Target: Response regulatory domain-containing protein

Target sequence: MTATGLSGRSVFLVEDEVMIRMMVADMLEELGYRVAAEAGDINEAMRLAQSTEFDLAILDVNVNGKVISPVADVIMAKGCPFIFATGYGSSGLPEQYRDRPALQKPFQLDALSRTIEAALRGG

Starting binder sequence: ESIAERLMKLYLRRLENAKDLEEIEMYYNILKFFHINYAKSPEEYKKYKKYIKEAEKIVKRKLQ

Predicted complex (target, then binder):
């Protein structure tokens, strides 16, 4: 059993690049989280955001050139915490979410862990 | 053993079990990515280089 009760929590992951999505999913599992669902495009992400139960979401800011805001809006409406992932040279967060936690890719493992823990406590 | 090292060992196992060129290329590239990005000291860099050498042997055998 995890010391804080945060390990074992489930994560919804939205990332369009297959290699990065696999690496992040594996990192999450090594940190003790369960990956509840993964999406590689906006339409799949919208469907899964509505149909999947999860404790936290990790959302790439841009998915195949489309802004993640509609998916973030759905997750916000559910009352579920989420953090953003930003790529090299990517634009900042969507305007209405500019104060949300964000991680720059490629993730440092300790930064990923700390950011998830903070989001789950504050969320 | 660090999380990065555990993941590299996982990717070596997945590379060993890879069934097609797409999987071989993906796991090899992940291993190289980890060596470049997650070796935090000269000692870790040398250690992870051994994993890369093992990966190269696996790729050579599978592509033969």
């Amino acid at each position: 059993m995890t010391a804080t009760g945060l390990s074992g929590r489930s994560v919804f992951l939205v990332e369009d690049e297959v290699m990065i999505r696999m690496m992040v999913a594996d990192m999450l599992e090594e940190l003790g989280y369960r990956v509840a669902a993964e999406a590689g495009d906006i339409n799949e992400a919208m469907r899964l955001a509505q149909s999947t139960e999860f404790d936290l979401a990790i959302l790439d800011v841009n998915v195949n050139g489309k802004v993640i805001s509609p998916v973030a809006d759905v997750i916000m409406a559910k009352g579920c915490p989420f953090i953003f992932a930003t790529g090299y040279g990517s634009s900042g967060l969507p305007e209405q979410y500019r104060d949300r936690p964000a991680l720059q890719k490629p993730f440092q493992l300790d930064a990923l862990s700390r950011t998830i823990e903070a989001a789950l406590r504050g969320g | 053993e660090s999380i990065a090292e555990r993941l590299m060992k996982l990717y070596l196992r997945r590379l060993e079990n890879a069934k097609d060129l797409e999987e071989i290329e993906m796991y090899y590239n992940i291993l190289k990515f980890f060596h470049i990005n997650y070796a935090k000291s000269p000692e870790e860099y040398k250690k992870y280089k051994k994993y890369i050498k093992e990966a190269e042997k696996i790729v050579k055998r599978k592509l033969q």

All structures and binding effects described here are computed predictions, not experimental measurements.

## Round 1

F33W is predicted to be highly damaging. In the parent sequence, here the starting binder, Phe33 of helix 2 rests against target Met23 and Pro106. The tryptophan variant cannot be placed reliably on the target, possibly because the larger ring does not fit between these residues.

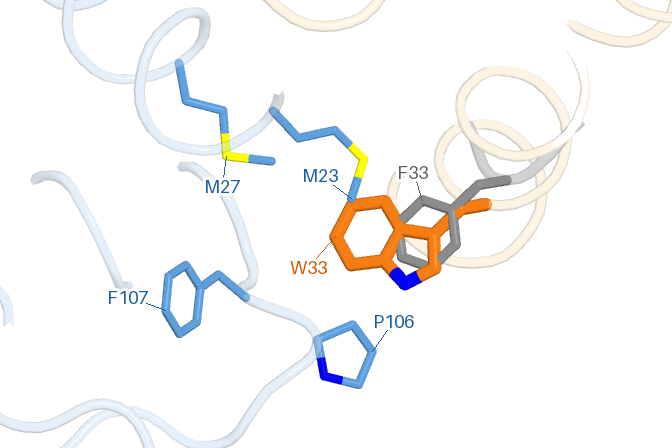
F33W near target Met23, Met27, Pro106 and Phe107, with the old side chain in gray, the new one in orange and target residues in blue. Only one of the repeated predictions is pictured each time, with dashes for its possible hydrogen bonds; some don't hold up in repeat predictions, and the text doesn't count them.

## Round 2

Y27K ranks far below the parent. Binder Tyr27, in helix 2, lies against target Met22, whereas lysine leaves the binding mode uncertain. A flexible, charged chain is probably a poor replacement for an aromatic face over methionine.

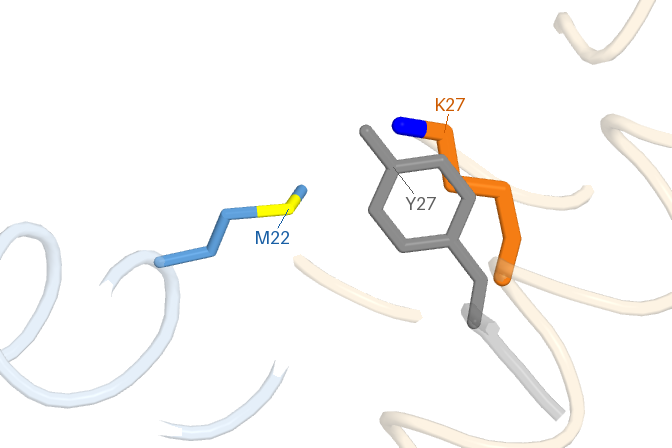
Y27K beside target Met22.

## Round 3

The predicted effect of Y38R is strongly negative. From a binder loop, Tyr38 contacts target Met27 and Leu109 and hydrogen-bonds to the backbone of target Phe107. No dependable complex emerges with arginine, which can donate hydrogen bonds but would bring a charge to a nonpolar patch.

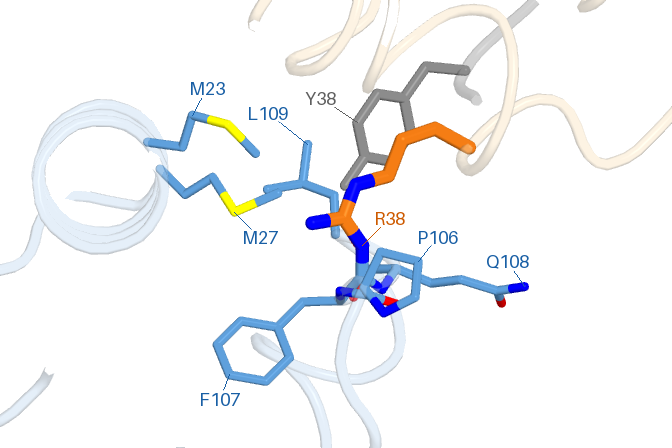
Y38R with target Met27, Phe107, Leu109 and their neighbors.

## Round 4

R14K is greatly inferior by the score. Arg14, in binder helix 1, forms a salt bridge with target Asp26. Lysine keeps the charge, yet its complex is poorly defined, suggesting that the reach or the branched hydrogen-bonding head of arginine also matters.

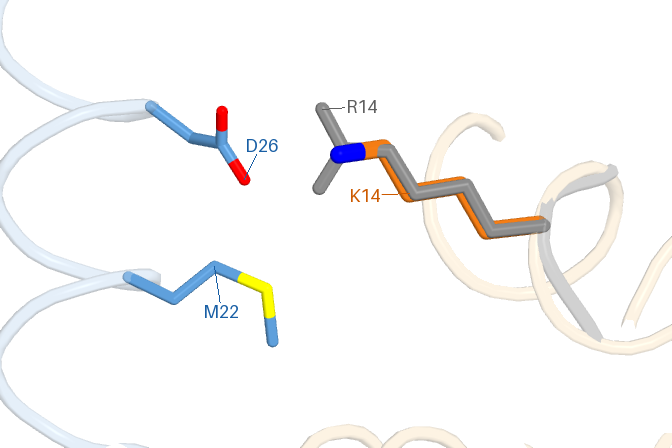
R14K near target Met22 and Asp26.

## Round 5

Y11H ranks much lower than the parent. Tyr11 of binder helix 1 both leans on target Asp26 and hydrogen-bonds to it. Histidine gives no trustworthy arrangement of the two proteins, and its shorter side chain may be unable to fill both roles.

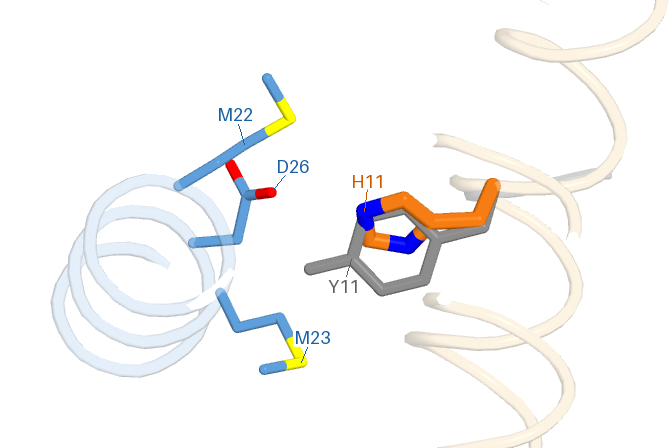
Y11H, overlaid on the parent's pose, with target Met22, Met23 and Asp26.

## Round 6

Y38I has a large negative predicted effect. As with arginine, the complex becomes uncertain. Isoleucine is hydrophobic enough for target Met27 and Leu109, but it is shorter and has no hydroxyl to offer the target's Phe107 backbone. Together, the two variants suggest that the site favors tyrosine's combination of ring and polar tip.

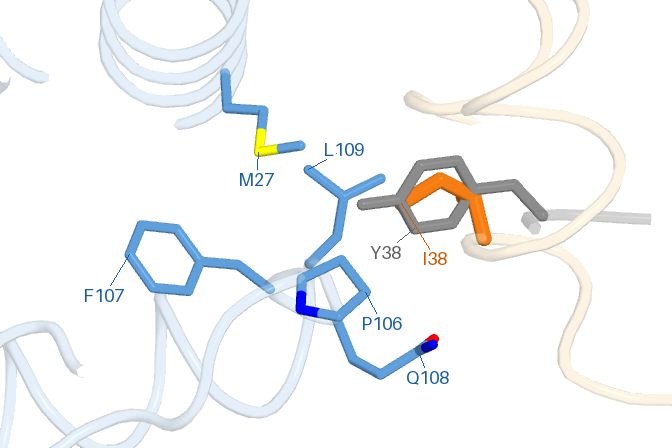
Y38I with target Met27, Phe107, Leu109 and adjacent residues.

## Round 7

I30F is markedly inferior to the parent by the score. Ile30, in binder helix 2, touches target Met19 and Met23. Phenylalanine keeps these contacts and adds target Met22, while binder Leu7 gains target Leu109. The added contacts do not explain the decline, although the bulky ring may keep the binder from seating well.

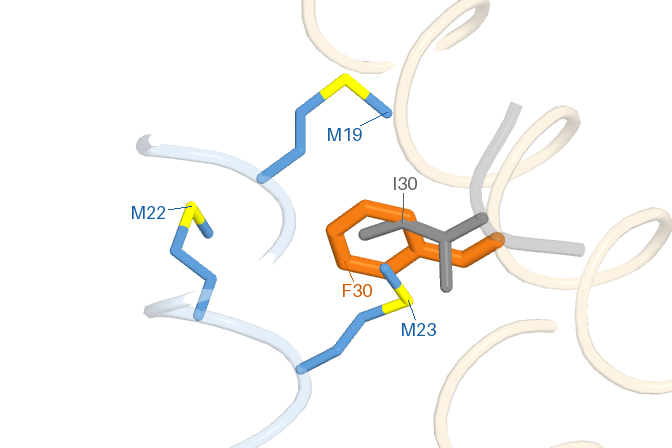
I30F facing target Met19, Met22 and Met23.

## Round 8

E5D is predicted to be tolerated, ranking about level with the parent, and is not carried forward. Neither acid at this position in binder helix 1 makes a lasting contact with the target, consistent with little effect from shortening the chain.

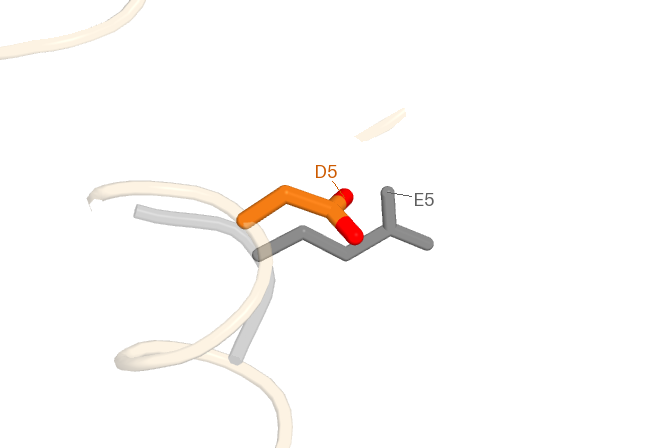
E5D, with no target residue close enough to be drawn.

## Round 9

I30A is predicted to be advantageous and becomes part of the parent sequence. Like isoleucine, alanine contacts target Met19 and Met23. The gains appear in binder helix 1, where Leu10 now meets target Asp26 and Tyr11 reaches target Met22 and Met23. A smaller side chain plausibly lets the surrounding residues settle closer, which would also fit the result with phenylalanine.

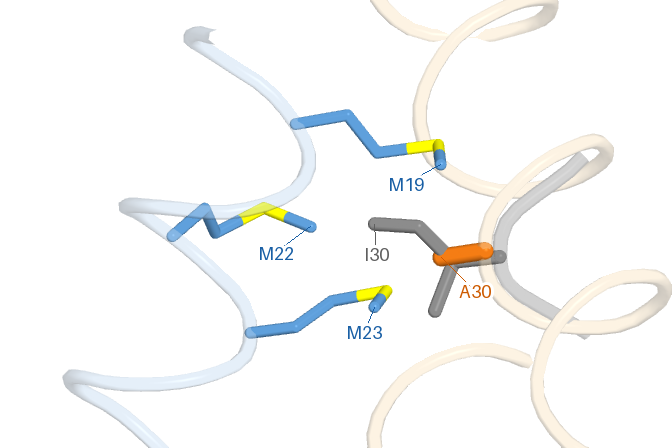
I30A facing target Met19, Met22 and Met23.

## Round 10

R6N ranks far lower than the new parent. Arg6 of binder helix 1 makes a salt bridge with target Glu30, which asparagine only grazes. The short, neutral amide appears to lack both the reach and the charge for this pairing.

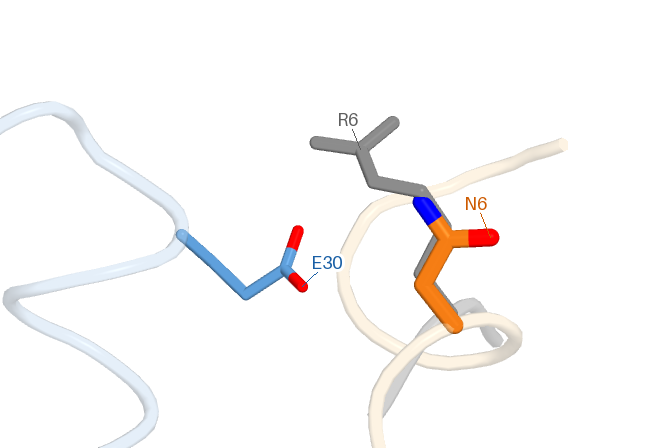
R6N beside target Glu30.

## Round 11

The predicted effect of L7V is sharply negative. Leu7, in binder helix 1, nestles against target Asp26, Met27 and Glu30, but valine makes only marginal contact with them. Binder Met26 also loses target Met19, and binder Lys40 loses its hydrogen bond to target Gln108. Shortening this side chain seems to loosen the interface well beyond the site itself.

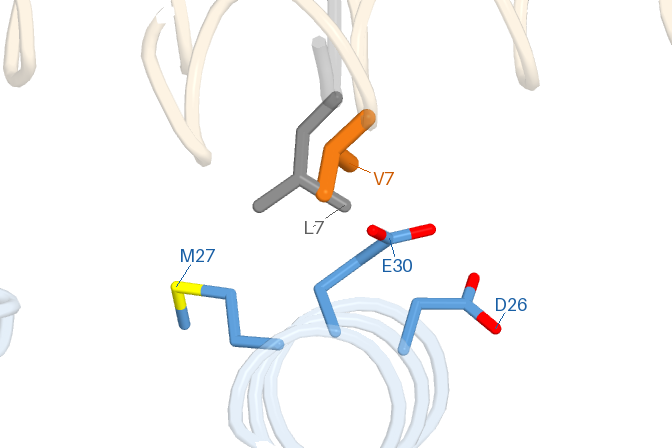
L7V with target Asp26, Met27 and Glu30.

## Round 12

R14S is predicted to be severely damaging. Serine is too short and lacks the charge to reproduce the salt bridge to target Asp26, and the binder's placement becomes unreliable. Taken with the lysine variant, this points to a specific preference for arginine.

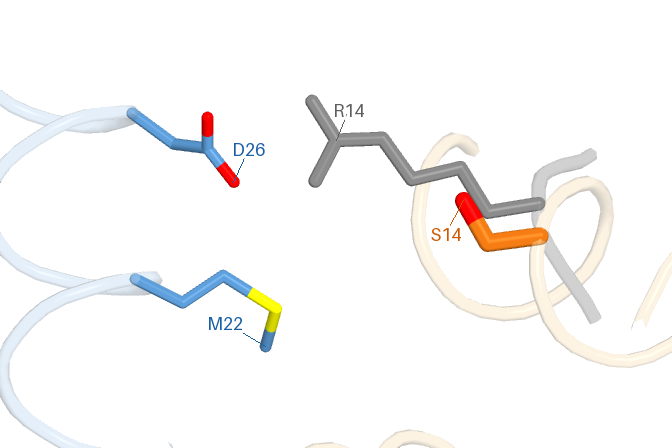
R14S near target Met22 and Asp26.

## Round 13

M26L is superior by the score and joins I30A in the parent sequence. In binder helix 2, both the old methionine and the new leucine lie against target Met19 and Met22, and the hydrogen bond from binder Lys40 to target Gln108 disappears. These contacts do not account for the gain. The less flexible leucine may simply present a better-ordered surface to the target's mobile methionines.

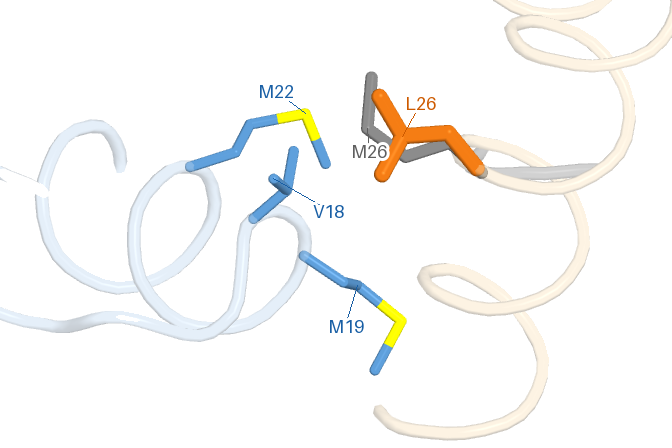
M26L with target Val18, Met19 and Met22.

## Round 14

L7P ranks far beneath the parent. Proline replaces the side chain that spans target Asp26, Met27 and Glu30, and no convincing complex results. It probably falls short of these residues, as valine does, and its missing backbone NH may also distort binder helix 1.

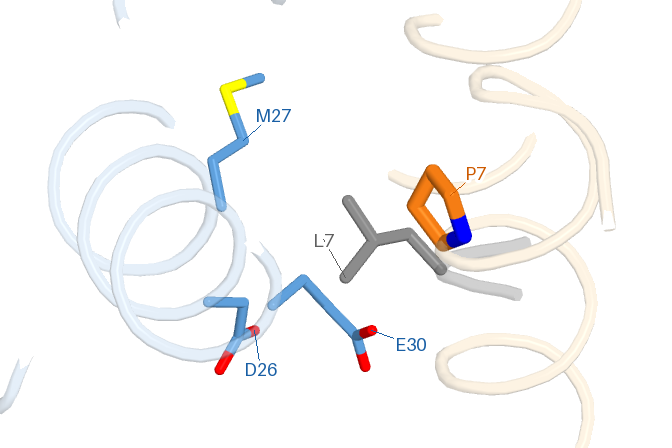
L7P, overlaid on the parent's pose, with target Asp26, Met27 and Glu30.

## Round 15

L26A has a strongly negative predicted effect. With alanine replacing the leucine that covers target Met19 and Met22, the binding mode is unresolved. Unlike binder position 30, this site seems to need a sizeable hydrophobic side chain, which both methionine and leucine supply.

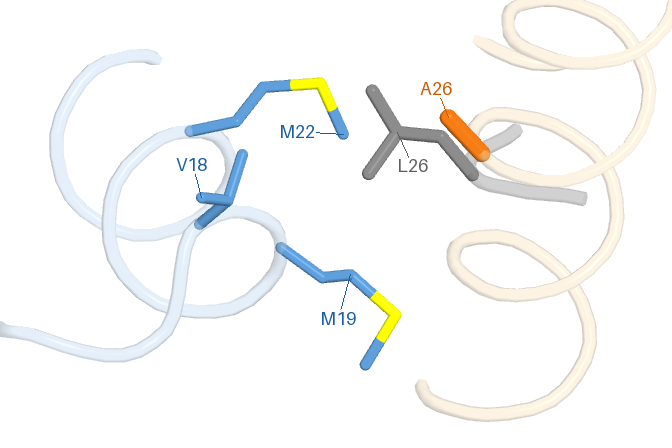
L26A with target Val18, Met19 and Met22.

## Round 16

E44D leaves the ranking essentially unchanged and is not retained. The position lies in binder helix 3, and neither residue engages the target persistently. Binder Lys40 regains its hydrogen bond to target Gln108 with no evident benefit, suggesting that this bond contributes little.

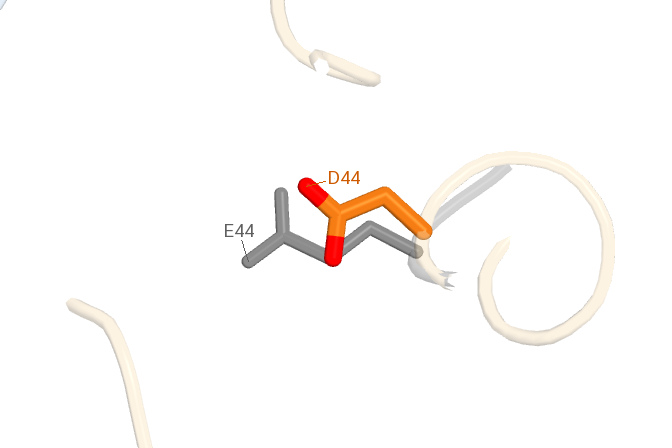
E44D, with no target residue near enough to be shown.

## Round 17

I3N is far inferior by the score. Ile3, early in binder helix 1, contacts target Glu30, Leu31 and Leu109, whereas asparagine keeps only Glu30. Binder Arg6 gains packing with target Glu30, binder Leu7 reaches target Leu109, and the backbone of binder Asn37 hydrogen-bonds to target Gln108. These additions apparently cannot offset the loss of hydrophobic cover over the target leucines.

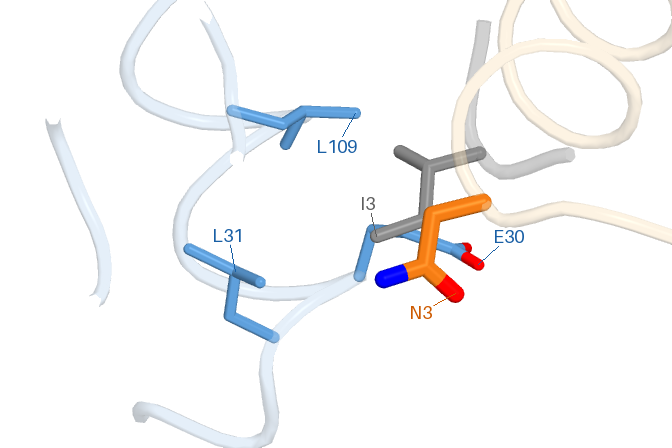
I3N with target Glu30, Leu31 and Leu109.

## Round 18

A30G is predicted to be very damaging. Alanine sits against target Met19 and Met23, but glycine scarcely reaches them, and binder Phe34 loses contact with target Met27. Glycine may leave a gap and destabilize binder helix 2. Across the residues tried here, a methyl group appears to be the best fit.

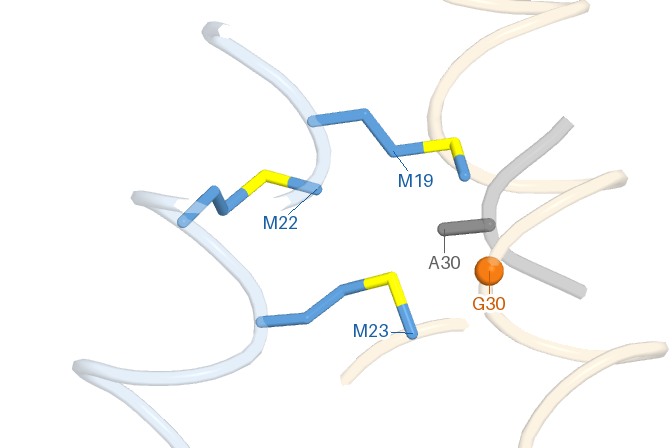
A30G facing target Met19, Met22 and Met23.

## Round 19

F33Q ranks much lower than the parent. Binder Phe33 now contacts target Met19, Ile20, Met23 and Pro106, of which glutamine retains only the methionines. Target Gln108 gains a hydrogen bond from the backbone of binder Asn37 and a contact with binder Tyr38, but binder Ile3 loses target Leu31. Considered alongside tryptophan, the result suggests a nonpolar hollow well matched to a phenyl ring.

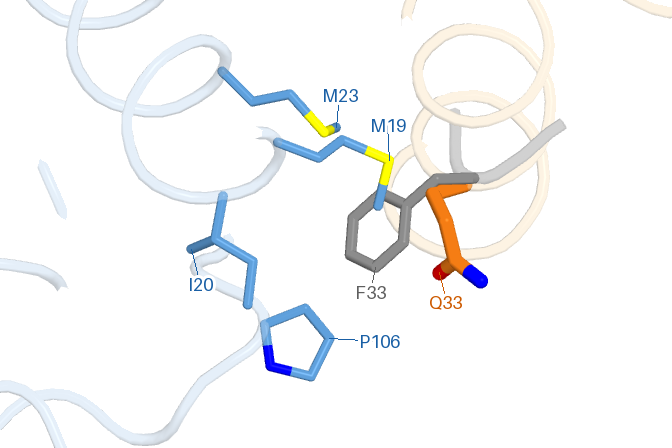
F33Q with target Met19, Ile20, Met23 and Pro106.

## Final design and target preferences

The best design carries M26L+I30A. It ranks far higher than the starting binder, and its interface is predicted with confidence.

Final binder sequence: ESIAERLMKLYLRRLENAKDLEEIELYYNALKFFHINYAKSPEEYKKYKKYIKEAEKIVKRKLQ

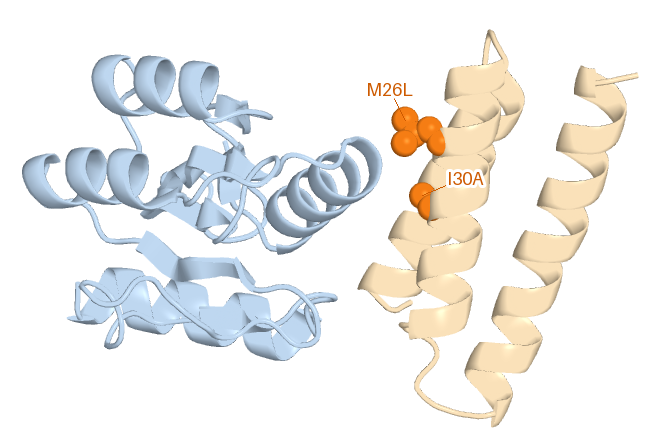
The whole final complex, with the target in pale blue, the binder in pale orange and the side chains changed from the start as orange spheres.

The predictions favor closely fitted hydrophobic side chains over the target's methionine-rich helical surface. In binder helix 2, this means leucine at position 26, alanine at 30 and phenylalanine at 33, with Tyr27 against target Met22. Binder Phe34 also covers target Met23 and Met27, although it was not varied. In binder helix 1, Ile3 covers target Leu31 and Leu109, and Leu7 has the length to fit against target Asp26, Met27 and Glu30.

The favored polar contacts are specific. Binder Arg6 pairs with target Glu30, while binder Arg14 and Tyr11 converge on target Asp26. In the binder loop, Tyr38 combines hydrophobic packing with a hydrogen bond to the target's Phe107 backbone.

The predictions disfavor polar replacements for the hydrophobic anchors, shorter side chains at binder positions 7 and 26, either bulk or glycine at 30, and a larger ring at 33. Even similar residues, such as lysine for Arg14 or histidine for Tyr11, fare poorly. Exchanging one acid for another at binder positions 5 and 44 makes little difference, and extra contacts alone are not a reliable sign of better predicted binding.